Q: The target is a DUF6275 family protein from Micrococcaceae, possibly a single domain of it: MSEQDADQFLRKAKDAVITVEYPHHQFIPNELYVVWFCKALGNWKALVSTDVWDGAYWEVTYNGAKQEAYVDTYKKLSNVCIPDRT

The starting binder is an antibody Fv, numbered sequentially along each chain: VH: QVQLVQSGAEVRKPGASVTVSCKTSGYTFTDYFMVWVRQAPGQGLEWMGVISALYGYAYFAQKFKGRVTLTRDTSTSTVFMELSSLRSDDTAIYYCARGYYDDSTNQYSYALAFWGQGTLVTVSS VL: DIVMTQSPLSLPVTPGEAASISCRSSQSLPDYNGRYKLDWYLQKPGQSPQLLIYLASNRFTGVPHRFSGSGSGTEFTLKISRVEAEDVGVYYCMQHDQIPTFGQGTKVEIK

Predicted complex (target, then binder):
């Protein structure tokens, strides 16, 4: 994987989130960050999140041959503090 | 250099449709959204809609929903705006415009940094 | 939709004077780490619009330093510290926090 190929995919992953979220919030790329990414079976995948609000993730699968993306939207359901014992 | 070159002036009758093209050069076409803005004679600017060049998905101002279609052809780096059911108050200059990406700050914005030359569409009976 | 209201609508100025144009939004624009999704444009007579200020306060490349933008929430201002003859035209604000909308424009002319 070349650095250029990864950078192109990360841009495309953020663009997919921007595209699907446009009616709710018009993100700019600097408001999004990639948690992880990989290439699997000819498709690129990434988990994208944002600093704009808490508990949102998007899993993007990008098919370069068709120039299309599949975007799964995830939202946090709960947040519980469990202290570590000393 | 970034260039946005639009198709020539059009004259139509009420009820017809018109398509304006915006051919791009000097940048990677699929990296940016394309916006359409119009300006009736002697009036202000009016935002119409936006299309993702990469994904072809579009959003429109409420006023234009159902009458405007945005498409693109990635092989020719061209965006198309079709306005249907034309009325006389659709007479305007129509612009394509591209957003901005600042490499030095890694900022991307819907700020319209590059504009086409405009296309006059005249709707008259 | 967010309505953008500009004032004044007409602004005659003497060359060398300062000018100030305001833009008020019908809803508060959110603060995203010092970024407000509001831009300023100039349309000179017979030309396409050109970007002056993006994200409320950032000058676009090649824009003279006499242009500055500021504001937050519902109130945004474009200032020209020393108006020059080439600055005549119609100035527009545009928000893009939601579906974008332009203000109605402010015509600046030399008196």
């Amino acid at each position: 994987m070349s650095e250029q190929d990864a950078d192109q995919f990360l841009r495309k992953a953020k663009d997919a989130v921007i595209t699907v979220e446009y009616p709710h919030h018009q993100f700019i790329p600097n408001e999004l960050y990639v948690v992880w990414f990989c290439k699997a079976l000819g498709n690129w995948k990434a988990l994208v999140s944002t600093d704009v609000w808490d508990g949102a993730y998007w899993e993007v699968t990008y098919n370069g041959a068709k120039q299309e993306a599949y975007v799964d939207t995830y939202k946090k359901l709960s947040n519980v503090c469990i202290p570590d014992r000393t | 250099q970034v260039q946005l070159v639009q198709s020539g002036a059009e004259v139509r009758k009420p009820g017809a449709s018109v398509t304006v093209s915006c051919k791009t050069s000097g940048y990677t076409f699929t990296d940016y959204f394309m916006v359409w803005v119009r300006q009736a004679p002697g009036q202000g600017l009016e935002w119409m809609g936006v299309i993702s060049a990469l994904y072809g998905y579009a959003y429109f101002a409420q006023k234009f929903k159902g009458r405007v279609t945005l498409t693109r052809d990635t092989s020719t780096s061209t965006v198309f705006m079709e306005l249907s059911s034309l009325r006389s108050d659709d007479t305007a200059i129509y612009y394509c415009a591209r957003g901005y990406y600042d490499d030095s700050t890694n900022q991307y914005s819907y700020a319209l940094a590059f504009w086409g030359q405009g296309t006059l569409v005249t709707v008259s009976s | 939709d967010i309505v953008m209201t500009q004032s004044p609508l007409s602004l005659p100025v003497t060359p060398g004077e300062a000018a100030s144009i305001s833009c008020r939004s019908s809803q508060s624009l959110p603060d995203y780490n010092g970024r407000y999704k509001l831009d300023w444009y100039l349309q000179k007579p017979g030309q396409s619009p050109q970007l002056l200020i993006y994200l409320a306060s950032n000058r676009f490349t090649g824009v003279p330093h006499r242009f500055s933008g500021s504001g937050s929430g519902t109130e945004f201002t474009l200032k020209i510290s020393r108006v020059e003859a080439e600055d005549v035209g119609v100035y527009y604000c545009m928000q893009h926090d939601q579906i974008p909308t332009f203000g109605q424009g402010t015509k600046v002319e030399i008196k």

Where do they meet?

A: The heavy chain covers the target's helical stretch from Arg11 to Pro23, while both chains reach its His25 to Glu31 segment. Every structure and effect described here comes from a computed prediction, not a measurement. Each variant is compared with the reference, the best design so far.

Q: What happens with heavy-chain Y59R+Y110H and light-chain Y32F+P100V?

A: Predicted affinity falls. In the reference, heavy-chain Tyr59 hydrogen-bonds to the target's Thr19 backbone, heavy-chain Tyr110 lies against target Tyr22, and light-chain Tyr32 hydrogen-bonds to target His25. The variant has no reliable placement, and no single substitution can be blamed.

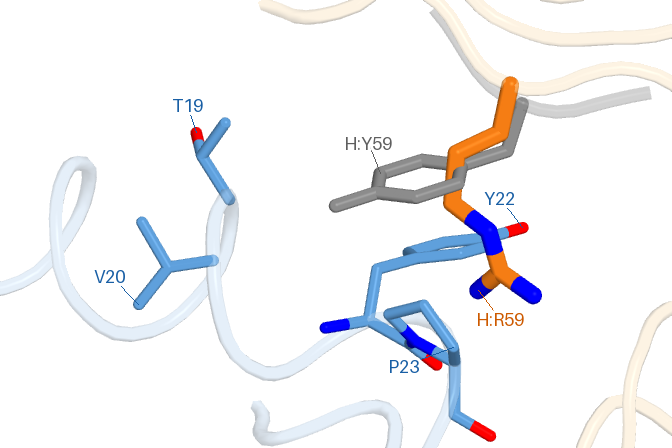
Heavy-chain Y59R overlaid on the reference pose, with the old side chain gray, the new one orange, and target Thr19, Val20, Tyr22 and Pro23 blue. Throughout, dashed lines are the polar contacts of just the one model drawn; the text goes by what most predictions agree on, which may be fewer bonds.

Q: And heavy-chain D31Y with light-chain K37R?

A: Predicted affinity rises, making this the reference. Heavy-chain Tyr31 keeps the aspartate's contacts with target Arg11. Light-chain Arg37 retains the salt bridge to target Glu31 and hydrogen bond to His25, trading a bond to the Gln26 backbone for packing against His25. Heavy-chain Ser52 and Tyr110 also gain hydrogen bonds. Either substitution could be responsible.

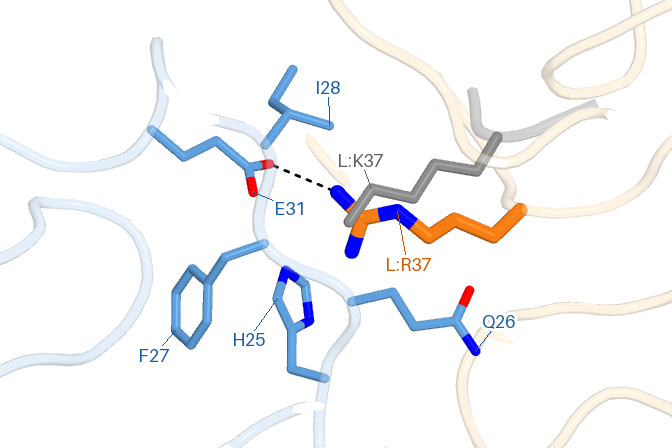
Light-chain K37R beside target His25, Gln26 and Glu31.

Q: How about heavy-chain V35S with light-chain D97T?

A: The pair is predicted to be deleterious. Heavy-chain Val35 only grazes target Tyr22, and serine loses that touch; light-chain position 97 stays marginal. Such faint contacts explain little.

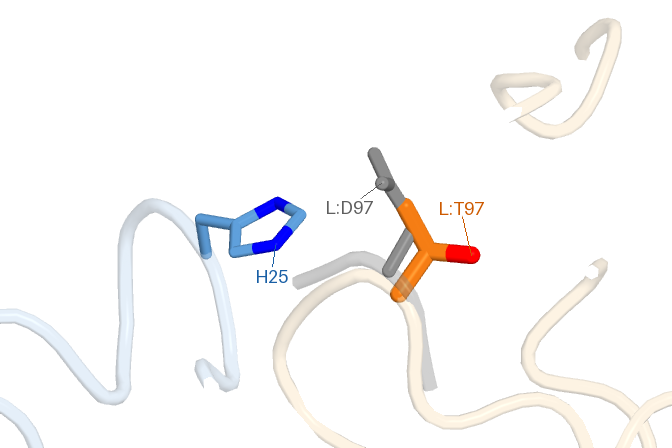
Light-chain D97T near target His25.

Q: What does heavy-chain Y57N+Y59Q do?

A: Predicted affinity falls sharply, leaving the pose uncertain. Both tyrosines rest against target Thr19, and Tyr59 also bonds to the target's Thr19 and Val20 backbone. Smaller amides probably cannot match that reach and surface.

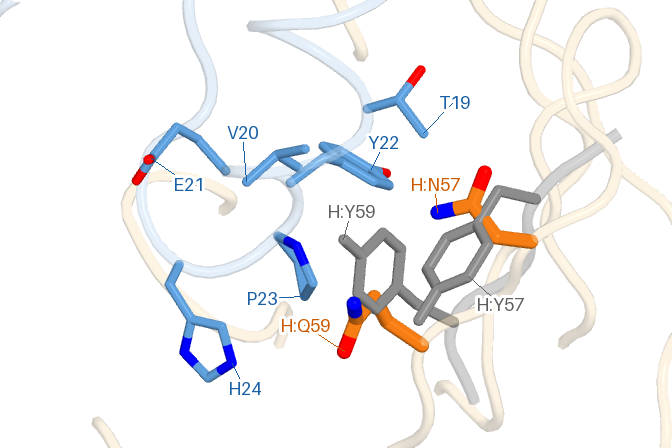
Heavy-chain Y57N+Y59Q with target Thr19 through His24.

Q: Light-chain R37Q alone?

A: It is predicted to be strongly deleterious, with no dependable pose. Neutral glutamine cannot replace arginine's salt bridge to target Glu31, which suggests that positive charge matters here.

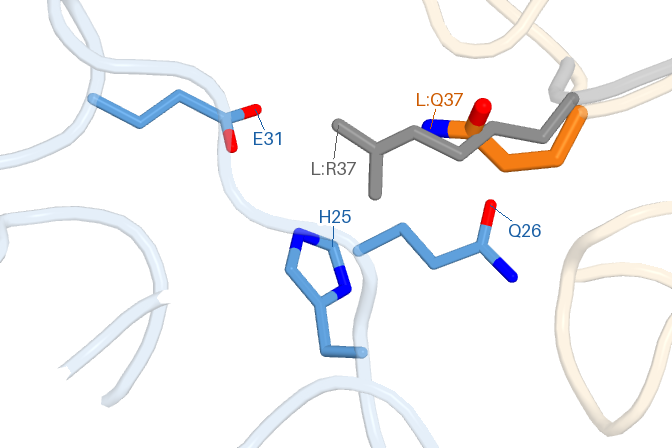
Light-chain R37Q overlaid on the reference pose, near target His25, Gln26 and Glu31.

Q: What about heavy-chain Y31D+G56N+Y57L+Q107S?

A: Predicted affinity falls. On the heavy chain, Asp31 still meets target Arg11, Leu57 still meets target Thr19, and Asn56 makes no lasting contact. Ser107 gains packing with target Asn30, while Leu54 loses it with target Asp15. These shifts offer no clear cause.

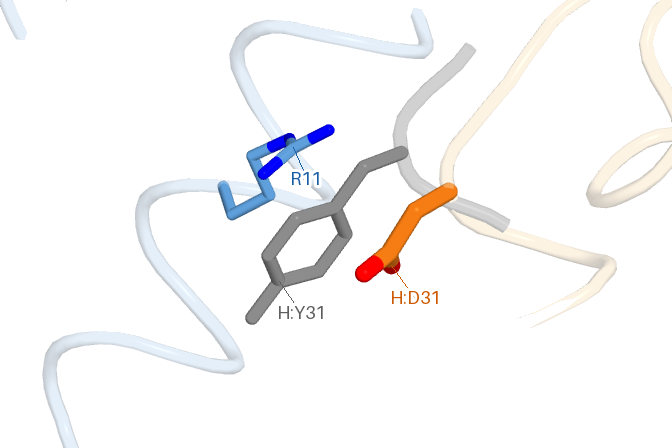
Heavy-chain Y31D beside target Arg11.

Q: How does heavy-chain L54S fare?

A: It is predicted to be beneficial and is carried forward. Leucine lies against the target's charged Lys12 and Asp15, whereas serine hydrogen-bonds to Asp15, and heavy-chain Tyr55 picks up the Lys12 packing. A small polar group seems better suited to this charged surface.

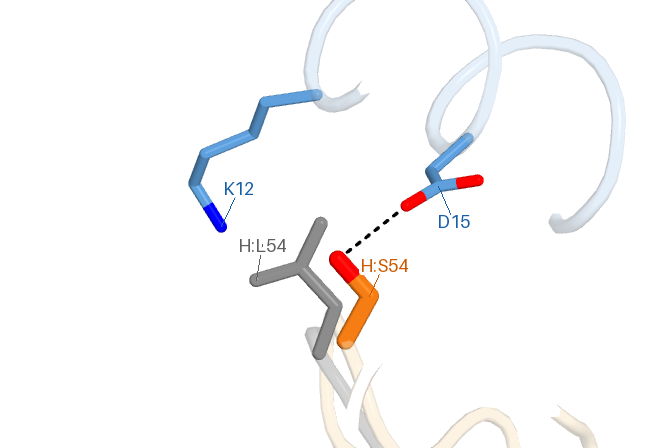
Heavy-chain L54S with target Lys12 and Asp15.

Q: And light-chain Q98K?

A: It is predicted to be neutral, so the reference stands. Both side chains only brush target Pro23 and Gln26, although light-chain Arg37 regains a bond to the Gln26 backbone.

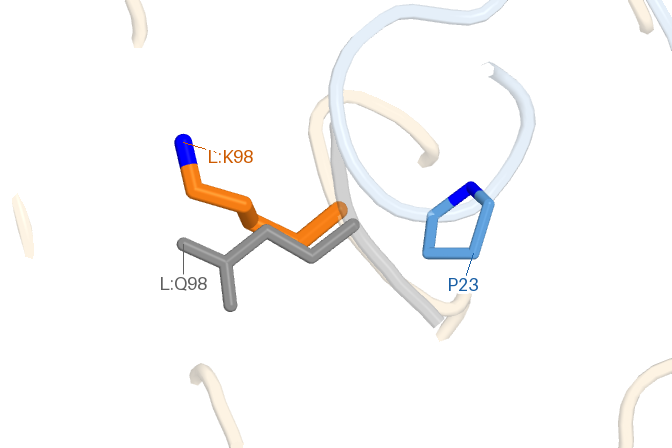
Light-chain Q98K near target Pro23.

Q: What comes of heavy-chain Y55I+Y59R+Y110F with light-chain R37K?

A: Predicted affinity falls steeply, and no convincing pose emerges. The three tyrosines hydrogen-bond to the target backbone at Lys12, Thr19, Val20 and Phe27, and all three hydroxyls disappear. They seem likelier culprits than light-chain Lys37, which bridges to target Glu31 in the starting design.

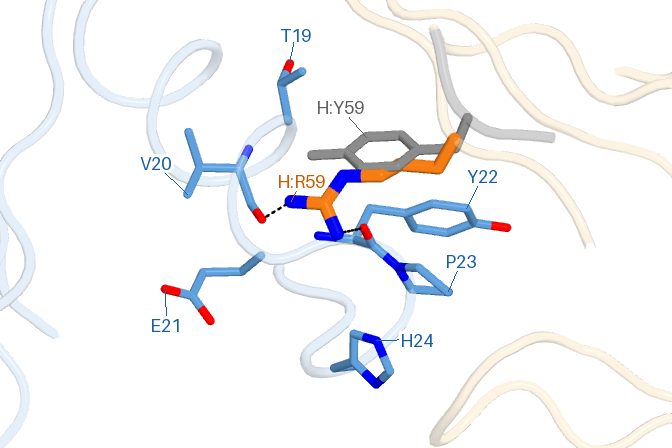
Heavy-chain Y59R with target Thr19 through His24.

Q: Heavy-chain Y57T+Y59N?

A: This is predicted to be highly deleterious. The reference's contacts from target Thr19 to Pro23 give way to an unresolved placement. Short polar residues again seem poor substitutes for the two rings, though their separate roles remain unclear.

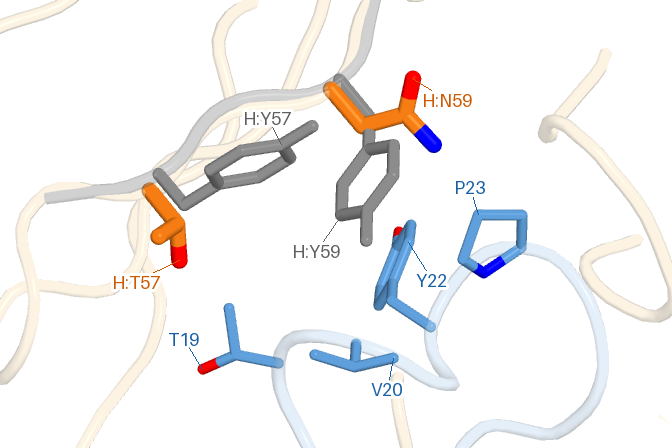
Heavy-chain Y57T+Y59N overlaid on the reference pose, near target Thr19, Val20, Tyr22 and Pro23.

Q: What about heavy-chain Y55R?

A: Predicted affinity falls a long way, with no trustworthy pose. Tyrosine bonds to the target's Lys12 backbone and nestles against Asp15, Ala16 and Ala69. A flexible, charged arginine probably fits poorly against those alanines.

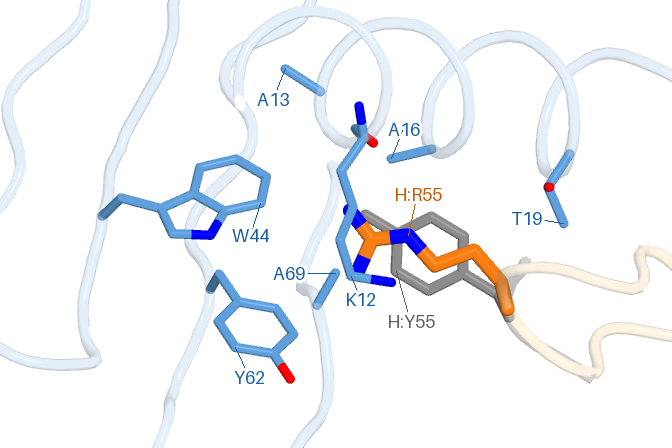
Heavy-chain Y55R overlaid on the reference pose, among target Lys12, Ala16, Trp44 and Ala69.

Q: And heavy-chain Y55T+Y110D?

A: Together they are predicted to be severely deleterious, and the docking becomes uncertain. Threonine is probably too short to reach the target's Lys12 backbone, while aspartate removes the ring lying against target Tyr22, Gln26 and Phe27.

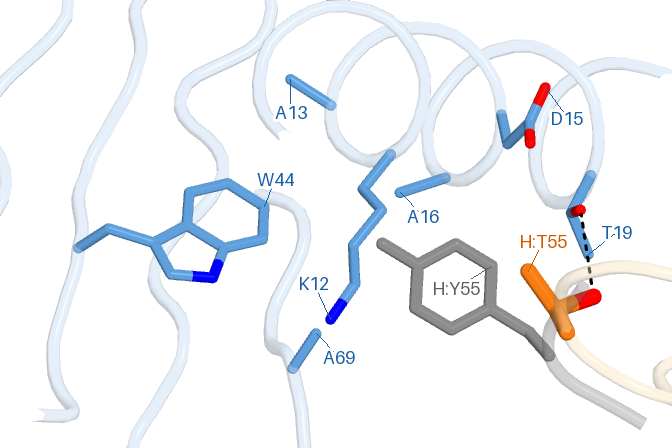
Heavy-chain Y55T among target Lys12, Asp15, Ala16 and Ala69.

Q: What happens with heavy-chain Y57K+Y101G+D103E and light-chain Q98K?

A: Predicted affinity rises, and all four enter the reference. On the heavy chain, Lys57 keeps the packing with target Thr19, so a ring is not essential there. Gly101 and Glu103 lose contact, while Tyr108 takes over packing with target Pro29 and bonds to target Arg11. Ser54 loses its bond to target Asp15.

Light-chain Lys98 now hydrogen-bonds through its backbone to target Gln26. Since Q98K alone is predicted to be neutral, the gain probably needs at least one other substitution.

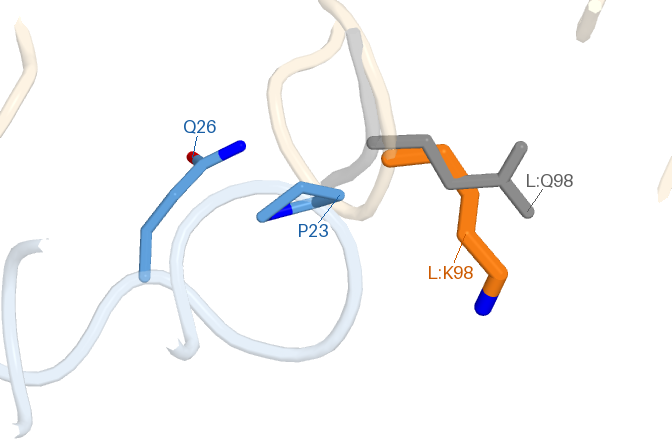
Light-chain Q98K beside target Pro23 and Gln26.

Q: How does heavy-chain S52Y do?

A: Predicted affinity falls markedly. Serine hydrogen-bonds to target Thr19; tyrosine instead leans on target Ile18, and heavy-chain Phe33 loses its contacts with target Ile18 and Tyr22. The bulky ring appears to crowd its neighbours.

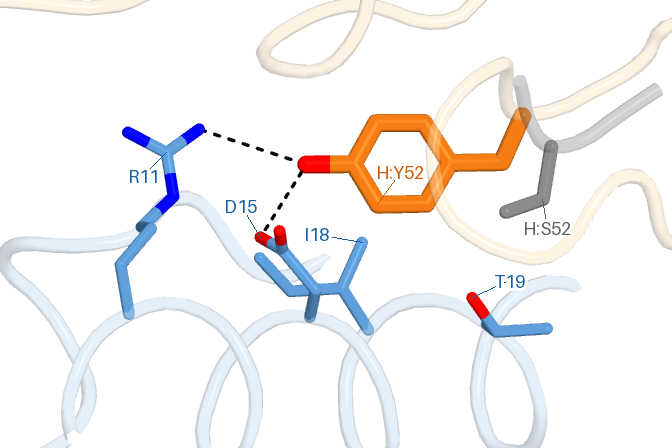
Heavy-chain S52Y with target Asp15, Ile18 and Thr19.

Q: What about heavy-chain F33I+N106L with light-chain Y32G+H96Y?

A: The combination is predicted to be deleterious. Heavy-chain Ile33 loses target Ile18, and light-chain Gly32 loses target His25 and Val52. Heavy-chain Leu106 and light-chain Tyr96 keep their backbone bonds to target Asn30 and Gln26, respectively, but lose the side-chain ones. Any of these losses could contribute.

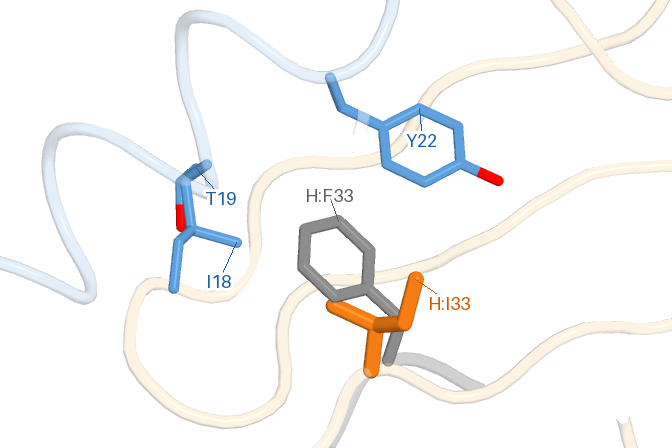
Heavy-chain F33I with target Ile18, Thr19 and Tyr22.

Q: Heavy-chain S54K?

A: Predicted affinity falls. Serine sits against target Asp15, but lysine lies beside target Lys12, where the two positive charges probably repel.

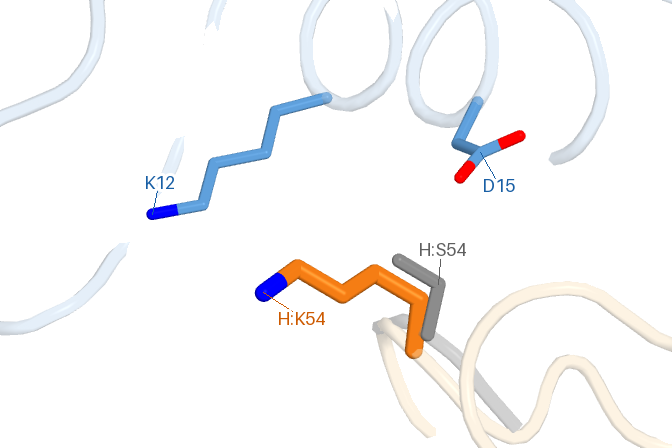
Heavy-chain S54K near target Lys12 and Asp15.

Q: And heavy-chain Y59I+N106Q?

A: A large fall in affinity is predicted. Heavy-chain Ile59 still touches target Tyr22 and Pro23 but cannot bond to the Thr19 and Val20 backbone. Heavy-chain Gln106 keeps only its backbone bond to target Asn30. Packing alone seems insufficient, though neither substitution is isolated.

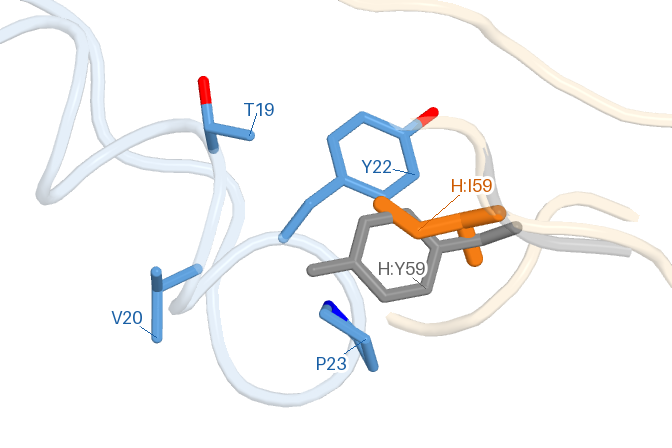
Heavy-chain Y59I with target Thr19, Val20, Tyr22 and Pro23.

Q: What does heavy-chain Y55K do?

A: It is predicted to be strongly deleterious, without a settled pose. Like arginine, lysine brings charge toward target Ala16 and Ala69, and presumably cannot reproduce tyrosine's ring packing and bond to the Lys12 backbone.

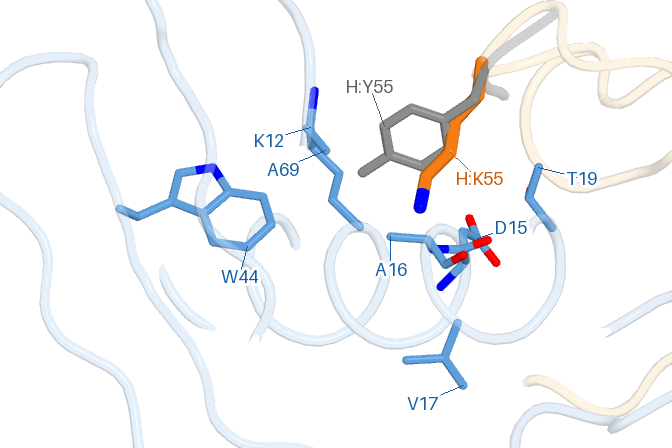
Heavy-chain Y55K overlaid on the reference pose, among target Lys12, Asp15, Ala16 and Ala69.

Q: Which design comes out best?

A: It carries heavy-chain D31Y+L54S+Y57K+Y101G+D103E and light-chain K37R+Q98K, with a confidently modelled interface and predicted affinity far above the start.

Its sequence is: VH: QVQLVQSGAEVRKPGASVTVSCKTSGYTFTYYFMVWVRQAPGQGLEWMGVISASYGKAYFAQKFKGRVTLTRDTSTSTVFMELSSLRSDDTAIYYCARGYGDESTNQYSYALAFWGQGTLVTVSS VL: DIVMTQSPLSLPVTPGEAASISCRSSQSLPDYNGRYRLDWYLQKPGQSPQLLIYLASNRFTGVPHRFSGSGSGTEFTLKISRVEAEDVGVYYCMQHDKIPTFGQGTKVEIK

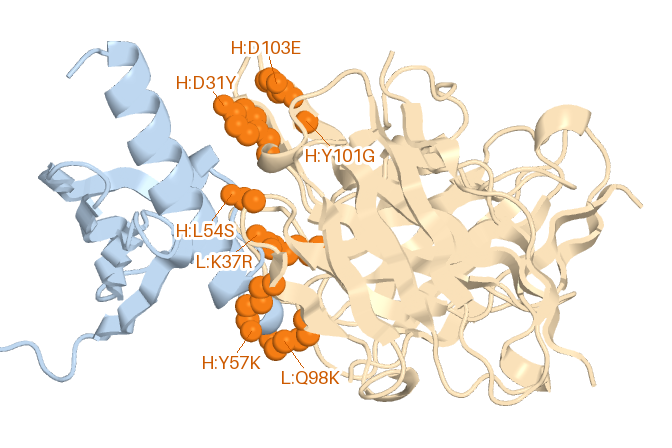
The whole final complex, with the target pale blue, the binder pale orange, and side chains that differ from the start as orange spheres.

Q: So what does this target want from a binder?

A: The predictions favor tyrosines that both pack and hydrogen-bond to the target's backbone: heavy-chain Tyr55 at target Lys12, heavy-chain Tyr59 at target Thr19 and Val20, and heavy-chain Tyr110 at target Phe27. Evidence is firmest for Tyr55, since the others change only in combinations.

They also favor a positive residue at light-chain 37, facing target Glu31, and small polar serines at heavy-chain 52 and 54. With less certainty, they favor keeping heavy-chain Phe33 and Asn106 and light-chain Tyr32 and His96, while heavy-chain 57 tolerates lysine. They argue against bulk at heavy-chain 52, positive charge at heavy-chain 54 or 55, and losing the charge at light-chain 37.